# Fitting a Minibinder to Acyl Carrier Protein

This site on acyl carrier protein posed a problem of mixed chemistry, with exposed leucines and alanines lying among acidic and polar side chains. Covering nonpolar surface is generally favorable, but stripping water from neighboring carboxylates is costly unless they receive new partners.

Target sequence: MSPVQSAVTAVLTQKFEVSPEYIRPEATLESLDLDSLALAELALALQEELGVPVAEEEAARHSTVGELVATLNAKRA

Starting minibinder, 84 residues: MEELRRLFLELAERAGIDRDVAERRFDELVRAIGEGPAGERAKDILERYLRVQLEQGADPARILEAFFRFAGDFVERQRRRRAQ

The predicted pose of the binder on its target:
């Protein structure tokens, strides 16, 4: 599991209390019951954890966990 | 609260919004969000969002658009929960 994937999983499970079994690459952020304010908080938490800027469009409701991880990996590269 | 207001008004000025209009809209939105635990958390998240976006140099108009969208979705979600 990559550092980015680990950070995303940890934030979702610890801060948003999402059960780990629901955190799959194809799962949309909407499917995790996160509204737009929660998604904004997710982006902020990931920015703090990973040290890269995260725009709200990058953690949108229709984005999947896999897409989010890929986007953040690209920013760290 | 004073930091959130400061950040919002700075962004509004940069986006070309009249200060009196911006102050009124901010006050109305804050009242709609409320002062309970959920409302205070929402305001804290919005403050952090504005601060981070300003640091990134994002377009002020886009930041405010997202700000109103986030706050509006929160207010609407709170209304739906009460109706159910």

All structures and binding outcomes here were computed, not measured.

In the starting model, binder helices 3 and 4 faced the target. A script chose the changes, and each design was built on and compared with the incumbent, the best design up to that point.

## 1. M1P + F70M

M1P + F70M scored above the starting design and became the incumbent. In helix 4, Phe70 had rested against target Ser36, Ala40 and Glu56; Met70 exchanged Glu56 for Leu37, a plausibly better partner for a flexible nonpolar chain. Binder Arg77 stopped packing against target Asp35. Position 1 had no stable target contact, although its contribution could not be separated.

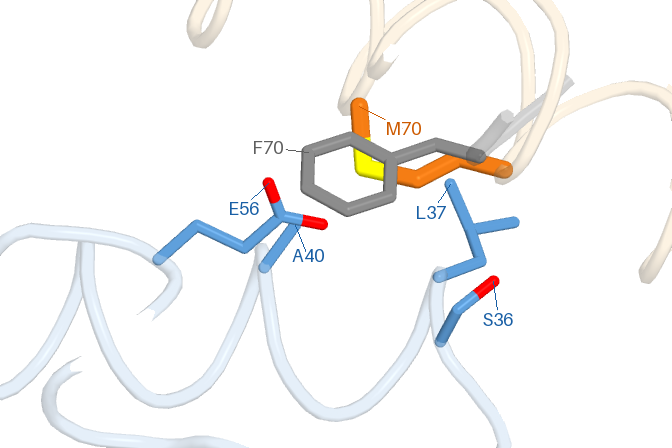
F70M, with the old side chain in gray, the new in orange, and target Ser36, Leu37, Ala40 and Glu56 in blue. Dashes in these pictures mark polar contacts in a single prediction; the description keeps to bonds found in a majority of the models.

## 2. A66S + F68S

A66S + F68S was predicted to be helpful, and both changes were kept. In helix 4, Ala66 had only grazed target Glu56, whereas Ser66 donated a hydrogen bond to it. Position 68 engaged the target neither before nor after, so pairing a small hydroxyl with the carboxylate was the likelier source of the gain.

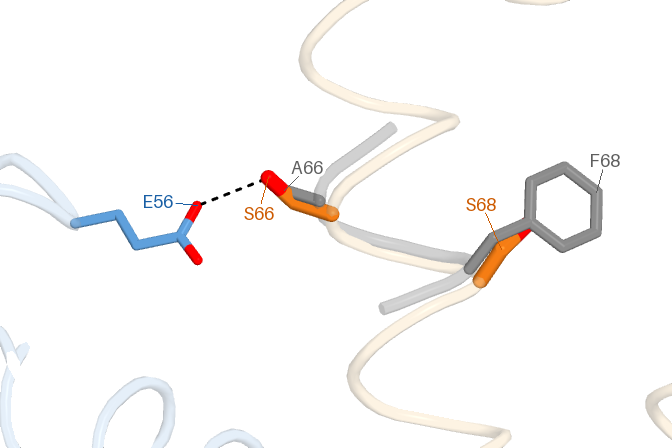
A66S + F68S, shown with target Glu56.

## 3. R48V + R77M

Predicted affinity was far lower with R48V + R77M, and the incumbent stood. Val48 in helix 3 still leaned on target Leu44, as arginine had. In helix 4, however, the salt bridge from Arg77 to target Asp35 gave way to a glancing methionine contact, probably leaving that charge less well compensated.

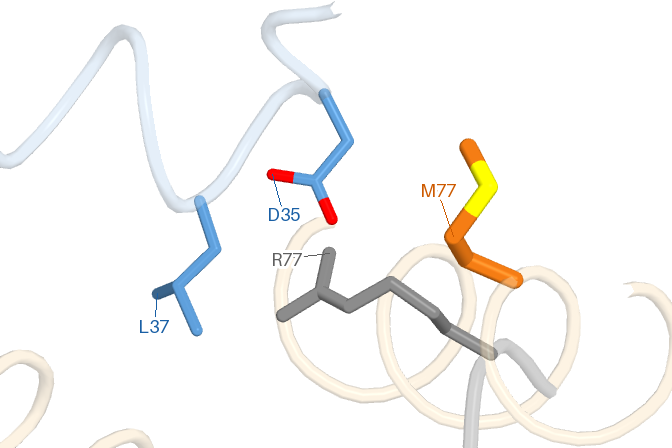
R77M beside target Asp35 and Leu37.

## 4. V52A + M70F

V52A + M70F scored far below the incumbent and was discarded. Val52 in helix 3 had packed against target Leu44, but the shorter alanine scarcely reached Leu44 or Gln47. Restoring Phe70 traded target Leu37 for Ala40 and Glu56. Poorer coverage of either leucine could have contributed.

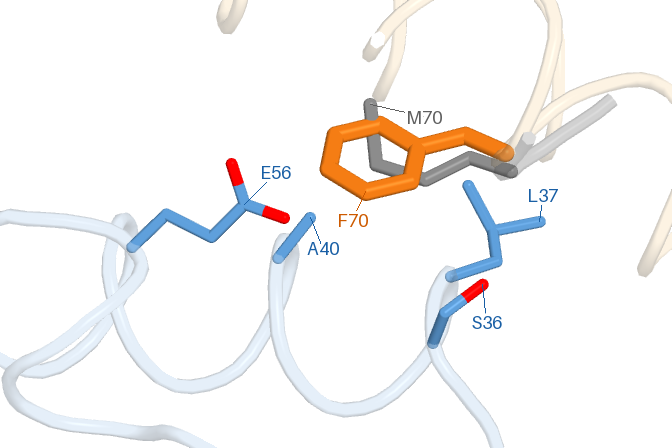
M70F among target Ser36, Leu37, Ala40 and Glu56.

## 5. R48G + F74Y

R48G + F74Y was predicted to be harmful and was dropped. Lacking a side chain, Gly48 gave up most of arginine's contact with target Leu44 and may also have loosened helix 3. Tyr74 preserved phenylalanine's packing against target Leu37, and binder Ile45 gained contact with target Ala40, though burying the tyrosine hydroxyl could have carried its own cost.

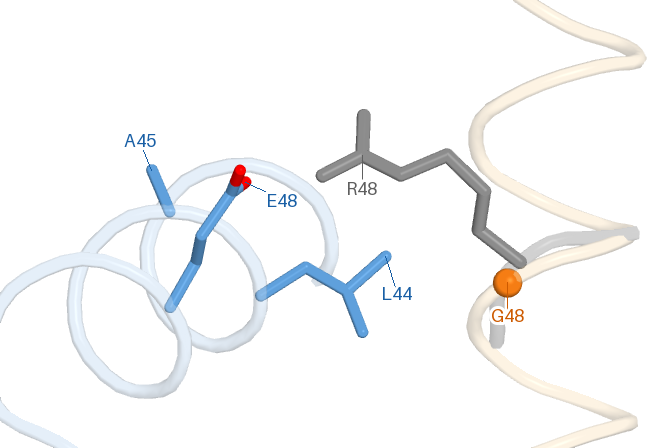
R48G with target Leu44, Ala45 and Glu48.

## 6. R48M + D73Q

With R48M + D73Q, the design scored far below the incumbent and was set aside. Arg48 had covered target Leu44, and Asp73 in helix 4 had hydrogen-bonded to target Ser36. The variant could not be placed reliably, leaving its contacts unknown. The longer, neutral glutamine may have been a poor substitute for a compact carboxylate.

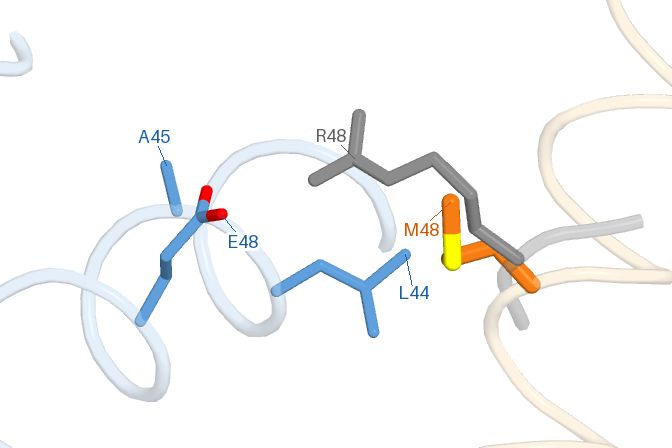
R48M near target Leu44, Ala45 and Glu48.

## 7. R31E + M70Y

R31E + M70Y lowered predicted affinity and was not retained. Like phenylalanine, Tyr70 lost methionine's contact with target Leu37 and lay against Ser36, Ala40 and Glu56. It hydrogen-bonded to Glu56 while binder Tyr49 ceased to, suggesting an exchange with little net benefit. Binder Asp73 and Arg77 gained packing, but Arg48 came near the like charge of target Lys15. Position 31, in helix 2, remained outside the interface.

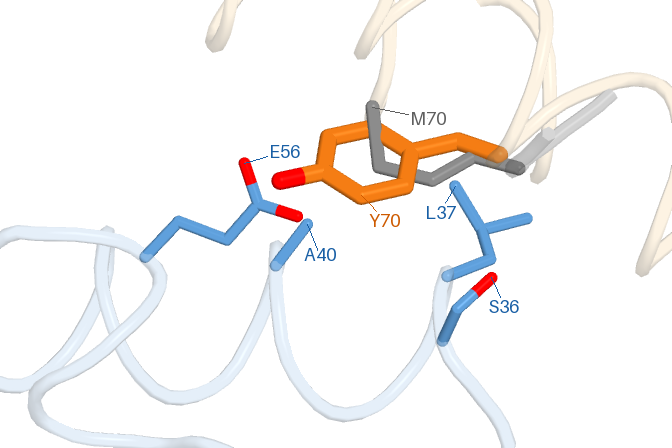
M70Y with target Ser36, Leu37, Ala40 and Glu56.

## 8. R48F + D73T

R48F + D73T was predicted to be very harmful, leaving the incumbent in place. No dependable binding geometry emerged to show what became of the contacts with target Leu44 and Ser36. Threonine can form hydrogen bonds, but it lacks aspartate's charge, and its branched side chain suits helices poorly. Either change could have been responsible.

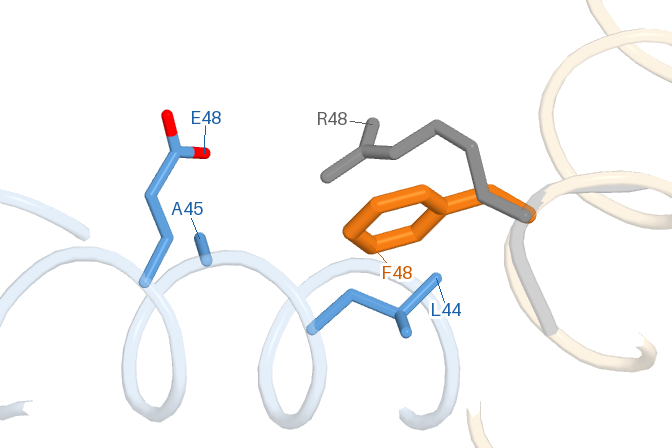
R48F laid onto the earlier design's pose, with target Leu44, Ala45 and Glu48.

## 9. Q56A + R69G

Q56A + R69G scored below the incumbent and was rejected. In helix 3, Ala56 lost glutamine's hydrogen bond to target Gln47. In helix 4, Gly69 lost arginine's salt bridge to target Glu56 and merely brushed Ser36. Removing these polar partners plausibly explained the decline, perhaps together with glycine's weak preference for helices.

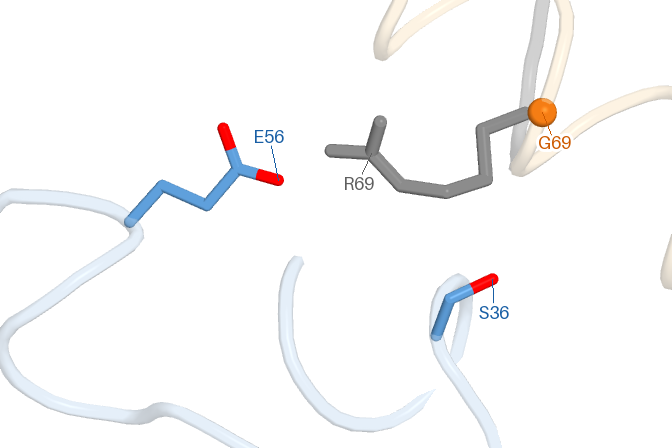
R69G beside target Ser36 and Glu56.

## 10. I45Q + M70R

Predicted affinity was much lower after I45Q + M70R, so neither change was kept. Ile45 in helix 3 had lain against target Leu37 and Glu41, and Met70 against Ser36 and Leu37. The new complex was too uncertain to interpret, but polar and charged groups would be expected to suit the leucine's surface poorly.

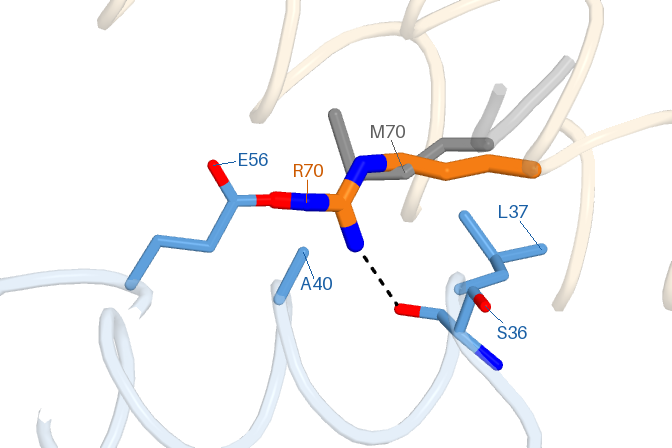
M70R with target Ser36, Leu37, Ala40 and Glu56.

## 11. E13R + Y49W

E13R + Y49W gave higher predicted affinity and became the incumbent. In helix 3, Tyr49 had hydrogen-bonded to target Glu56; Trp49 instead packed against Ala40 and Glu56. Binder Asp73 also gained contact with target Asp35 and a hydrogen bond to the Ser36 backbone. The broader ring may have seated the binder better, although a contribution from position 13, outside the interface in helix 1, could not be excluded.

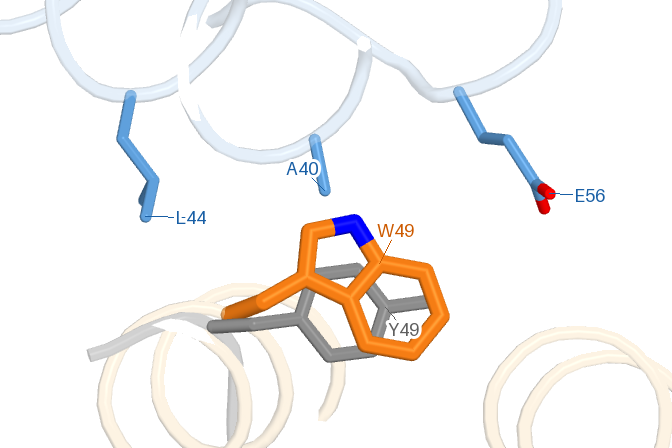
Y49W among target Ala40, Leu44 and Glu56.

## 12. I45M + R48V

I45M + R48V scored far below the incumbent and went no further. Met45 kept isoleucine's contacts with target Leu37 and Glu41 and also reached Leu44, which Val48 now hardly touched. Binder Met70 lost target Ala40, while Asp73 lost its Asp35 packing and its bond to the Ser36 backbone. Reshaping helix 3 thus appeared to disturb the fit of helix 4.

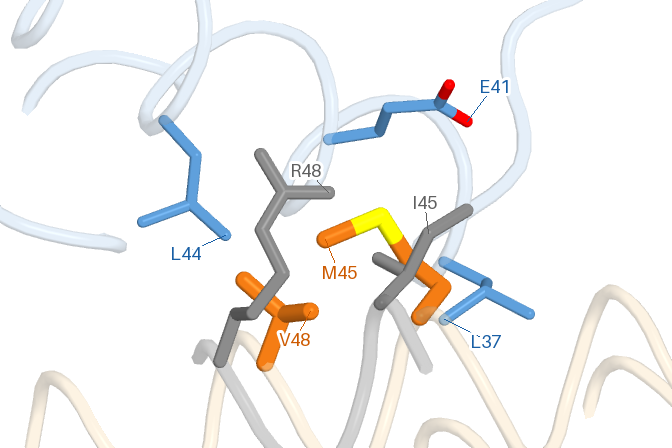
I45M + R48V with target Leu37, Glu41 and Leu44.

## 13. R48Y + Q56Y

R48Y + Q56Y was predicted to be strongly harmful and was discarded. Tyr48 still covered target Leu44, and Tyr56 settled against target Pro53, which glutamine had only skimmed. Binder Trp49 gained contact with Leu44, but Asp73 lost its bond to the target Ser36 backbone. That loss may have mattered, though the contacts did not readily explain so large a decline.

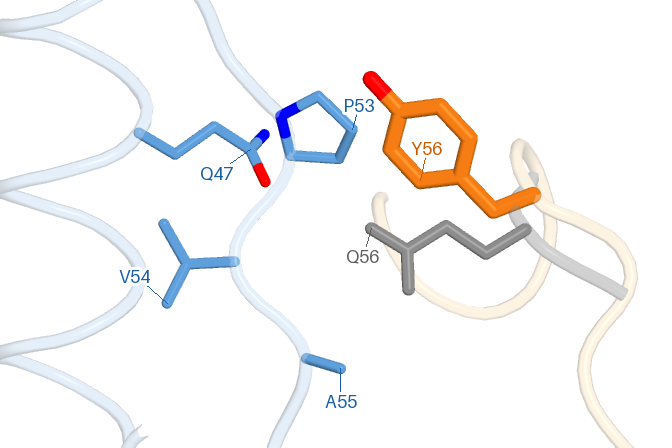
Q56Y beside target Gln47, Pro53, Val54 and Ala55.

## 14. R48F + D73N

For R48F + D73N, predicted affinity was far lower, and the incumbent remained. Asp73 had touched target Asp35 and bonded to both the side chain and backbone of Ser36; the variant had no trustworthy placement. Asparagine is similar in size but neutral, suggesting a role for charge, although replacing Arg48 over target Leu44 confounded the comparison.

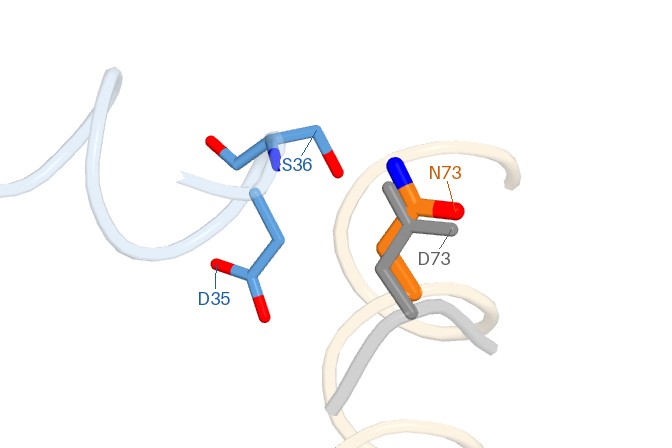
D73N laid onto the earlier design's pose, with target Asp35 and Ser36.

## 15. M70I + D73K

M70I + D73K scored far below the incumbent and was rejected. Its position on the target was unresolved. Branched isoleucine may have failed to reproduce methionine's fit over target Ser36, Leu37 and Ala40. Lysine, although opposite in charge to target Asp35, has a side chain that cannot accept hydrogen bonds from Ser36.

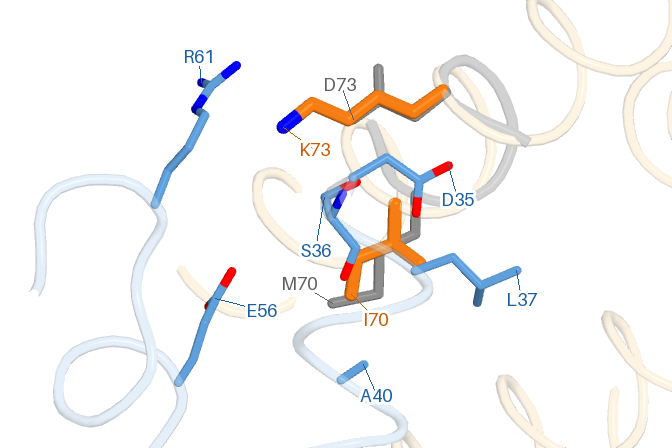
M70I + D73K laid onto the earlier design's pose, with target Asp35, Ser36, Leu37, Ala40, Glu56 and Arg61.

## 16. F8Y + L11V

F8Y + L11V was predicted to be helpful and was carried forward. Neither helix 1 position made lasting contact with the target, before or after, and binder Met70 lost its packing against target Ala40. The contacts did not explain the gain; an adjustment within the binder's fold was one possibility.

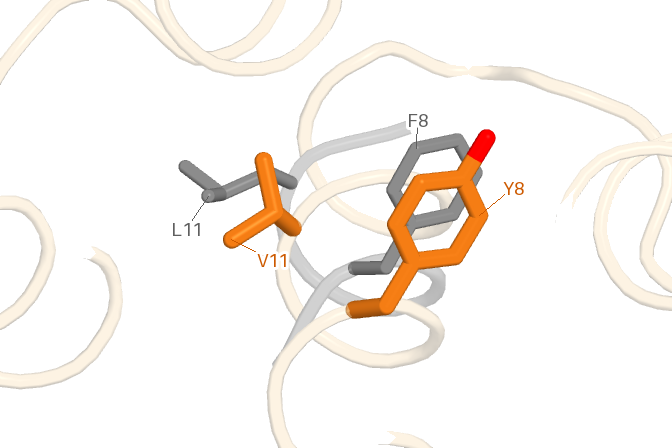
F8Y + L11V, with no target residue close enough to be drawn.

## 17. K43R + Q78E

K43R + Q78E scored above the incumbent and replaced it. Neither position 43 in helix 3 nor position 78 in helix 4 steadily touched the target. Elsewhere, binder Arg69 and Met70 gained backbone hydrogen bonds to target Ser36, while Arg77 lost its salt bridge and hydrogen bond to target Asp33. The benefit was presumably indirect, perhaps a closer seating of helix 4.

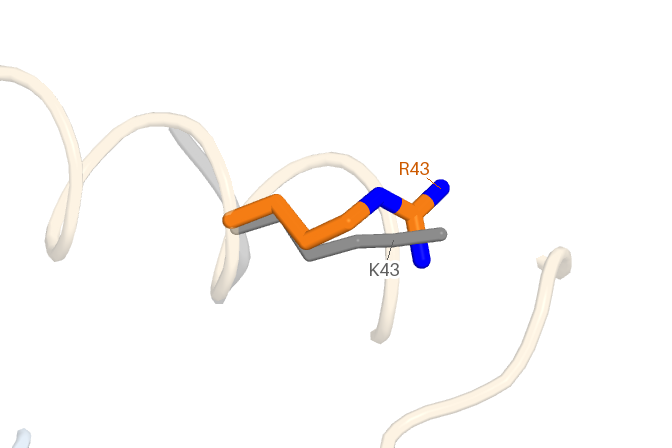
K43R, with no target residue near enough to appear.

## What this target wants from a binder

Design 17 was the best overall, scoring far above the start with a confidently modelled interface. It carried M1P + F8Y + L11V + E13R + K43R + Y49W + A66S + F68S + F70M + Q78E.

Final sequence: PEELRRLYLEVARRAGIDRDVAERRFDELVRAIGEGPAGERARDILERWLRVQLEQGADPARILESFSRMAGDFVERERRRRAQ

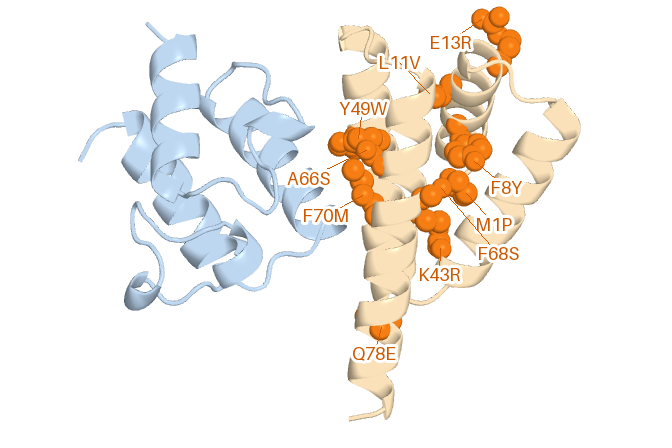
The final complex, with the target in pale blue, the binder in pale orange, and side chains that differ from the start as orange spheres.

The predictions favored a nonpolar center, with binder Ile45, Leu46, Met70 and Phe74 around target Leu37, the broad ring of Trp49 over target Ala40, and Val52 against target Gln47. The long side chain of binder Arg48 covered target Leu44. Around this center, they favored matched polar partners: Ser66 and Arg69 for target Glu56, Arg77 for target Asp35, and the short carboxylate of Asp73 for target Ser36, despite the target's overall acidity.

They disfavored every design that replaced binder Ile45, Arg48 or Asp73, those with aromatic, branched or charged residues in place of Met70, and those that shortened Val52 or removed the Arg69 or Arg77 salt bridge. Because changes came in pairs, these preferences remained inferences, best supported where several substitutions at one position pointed the same way.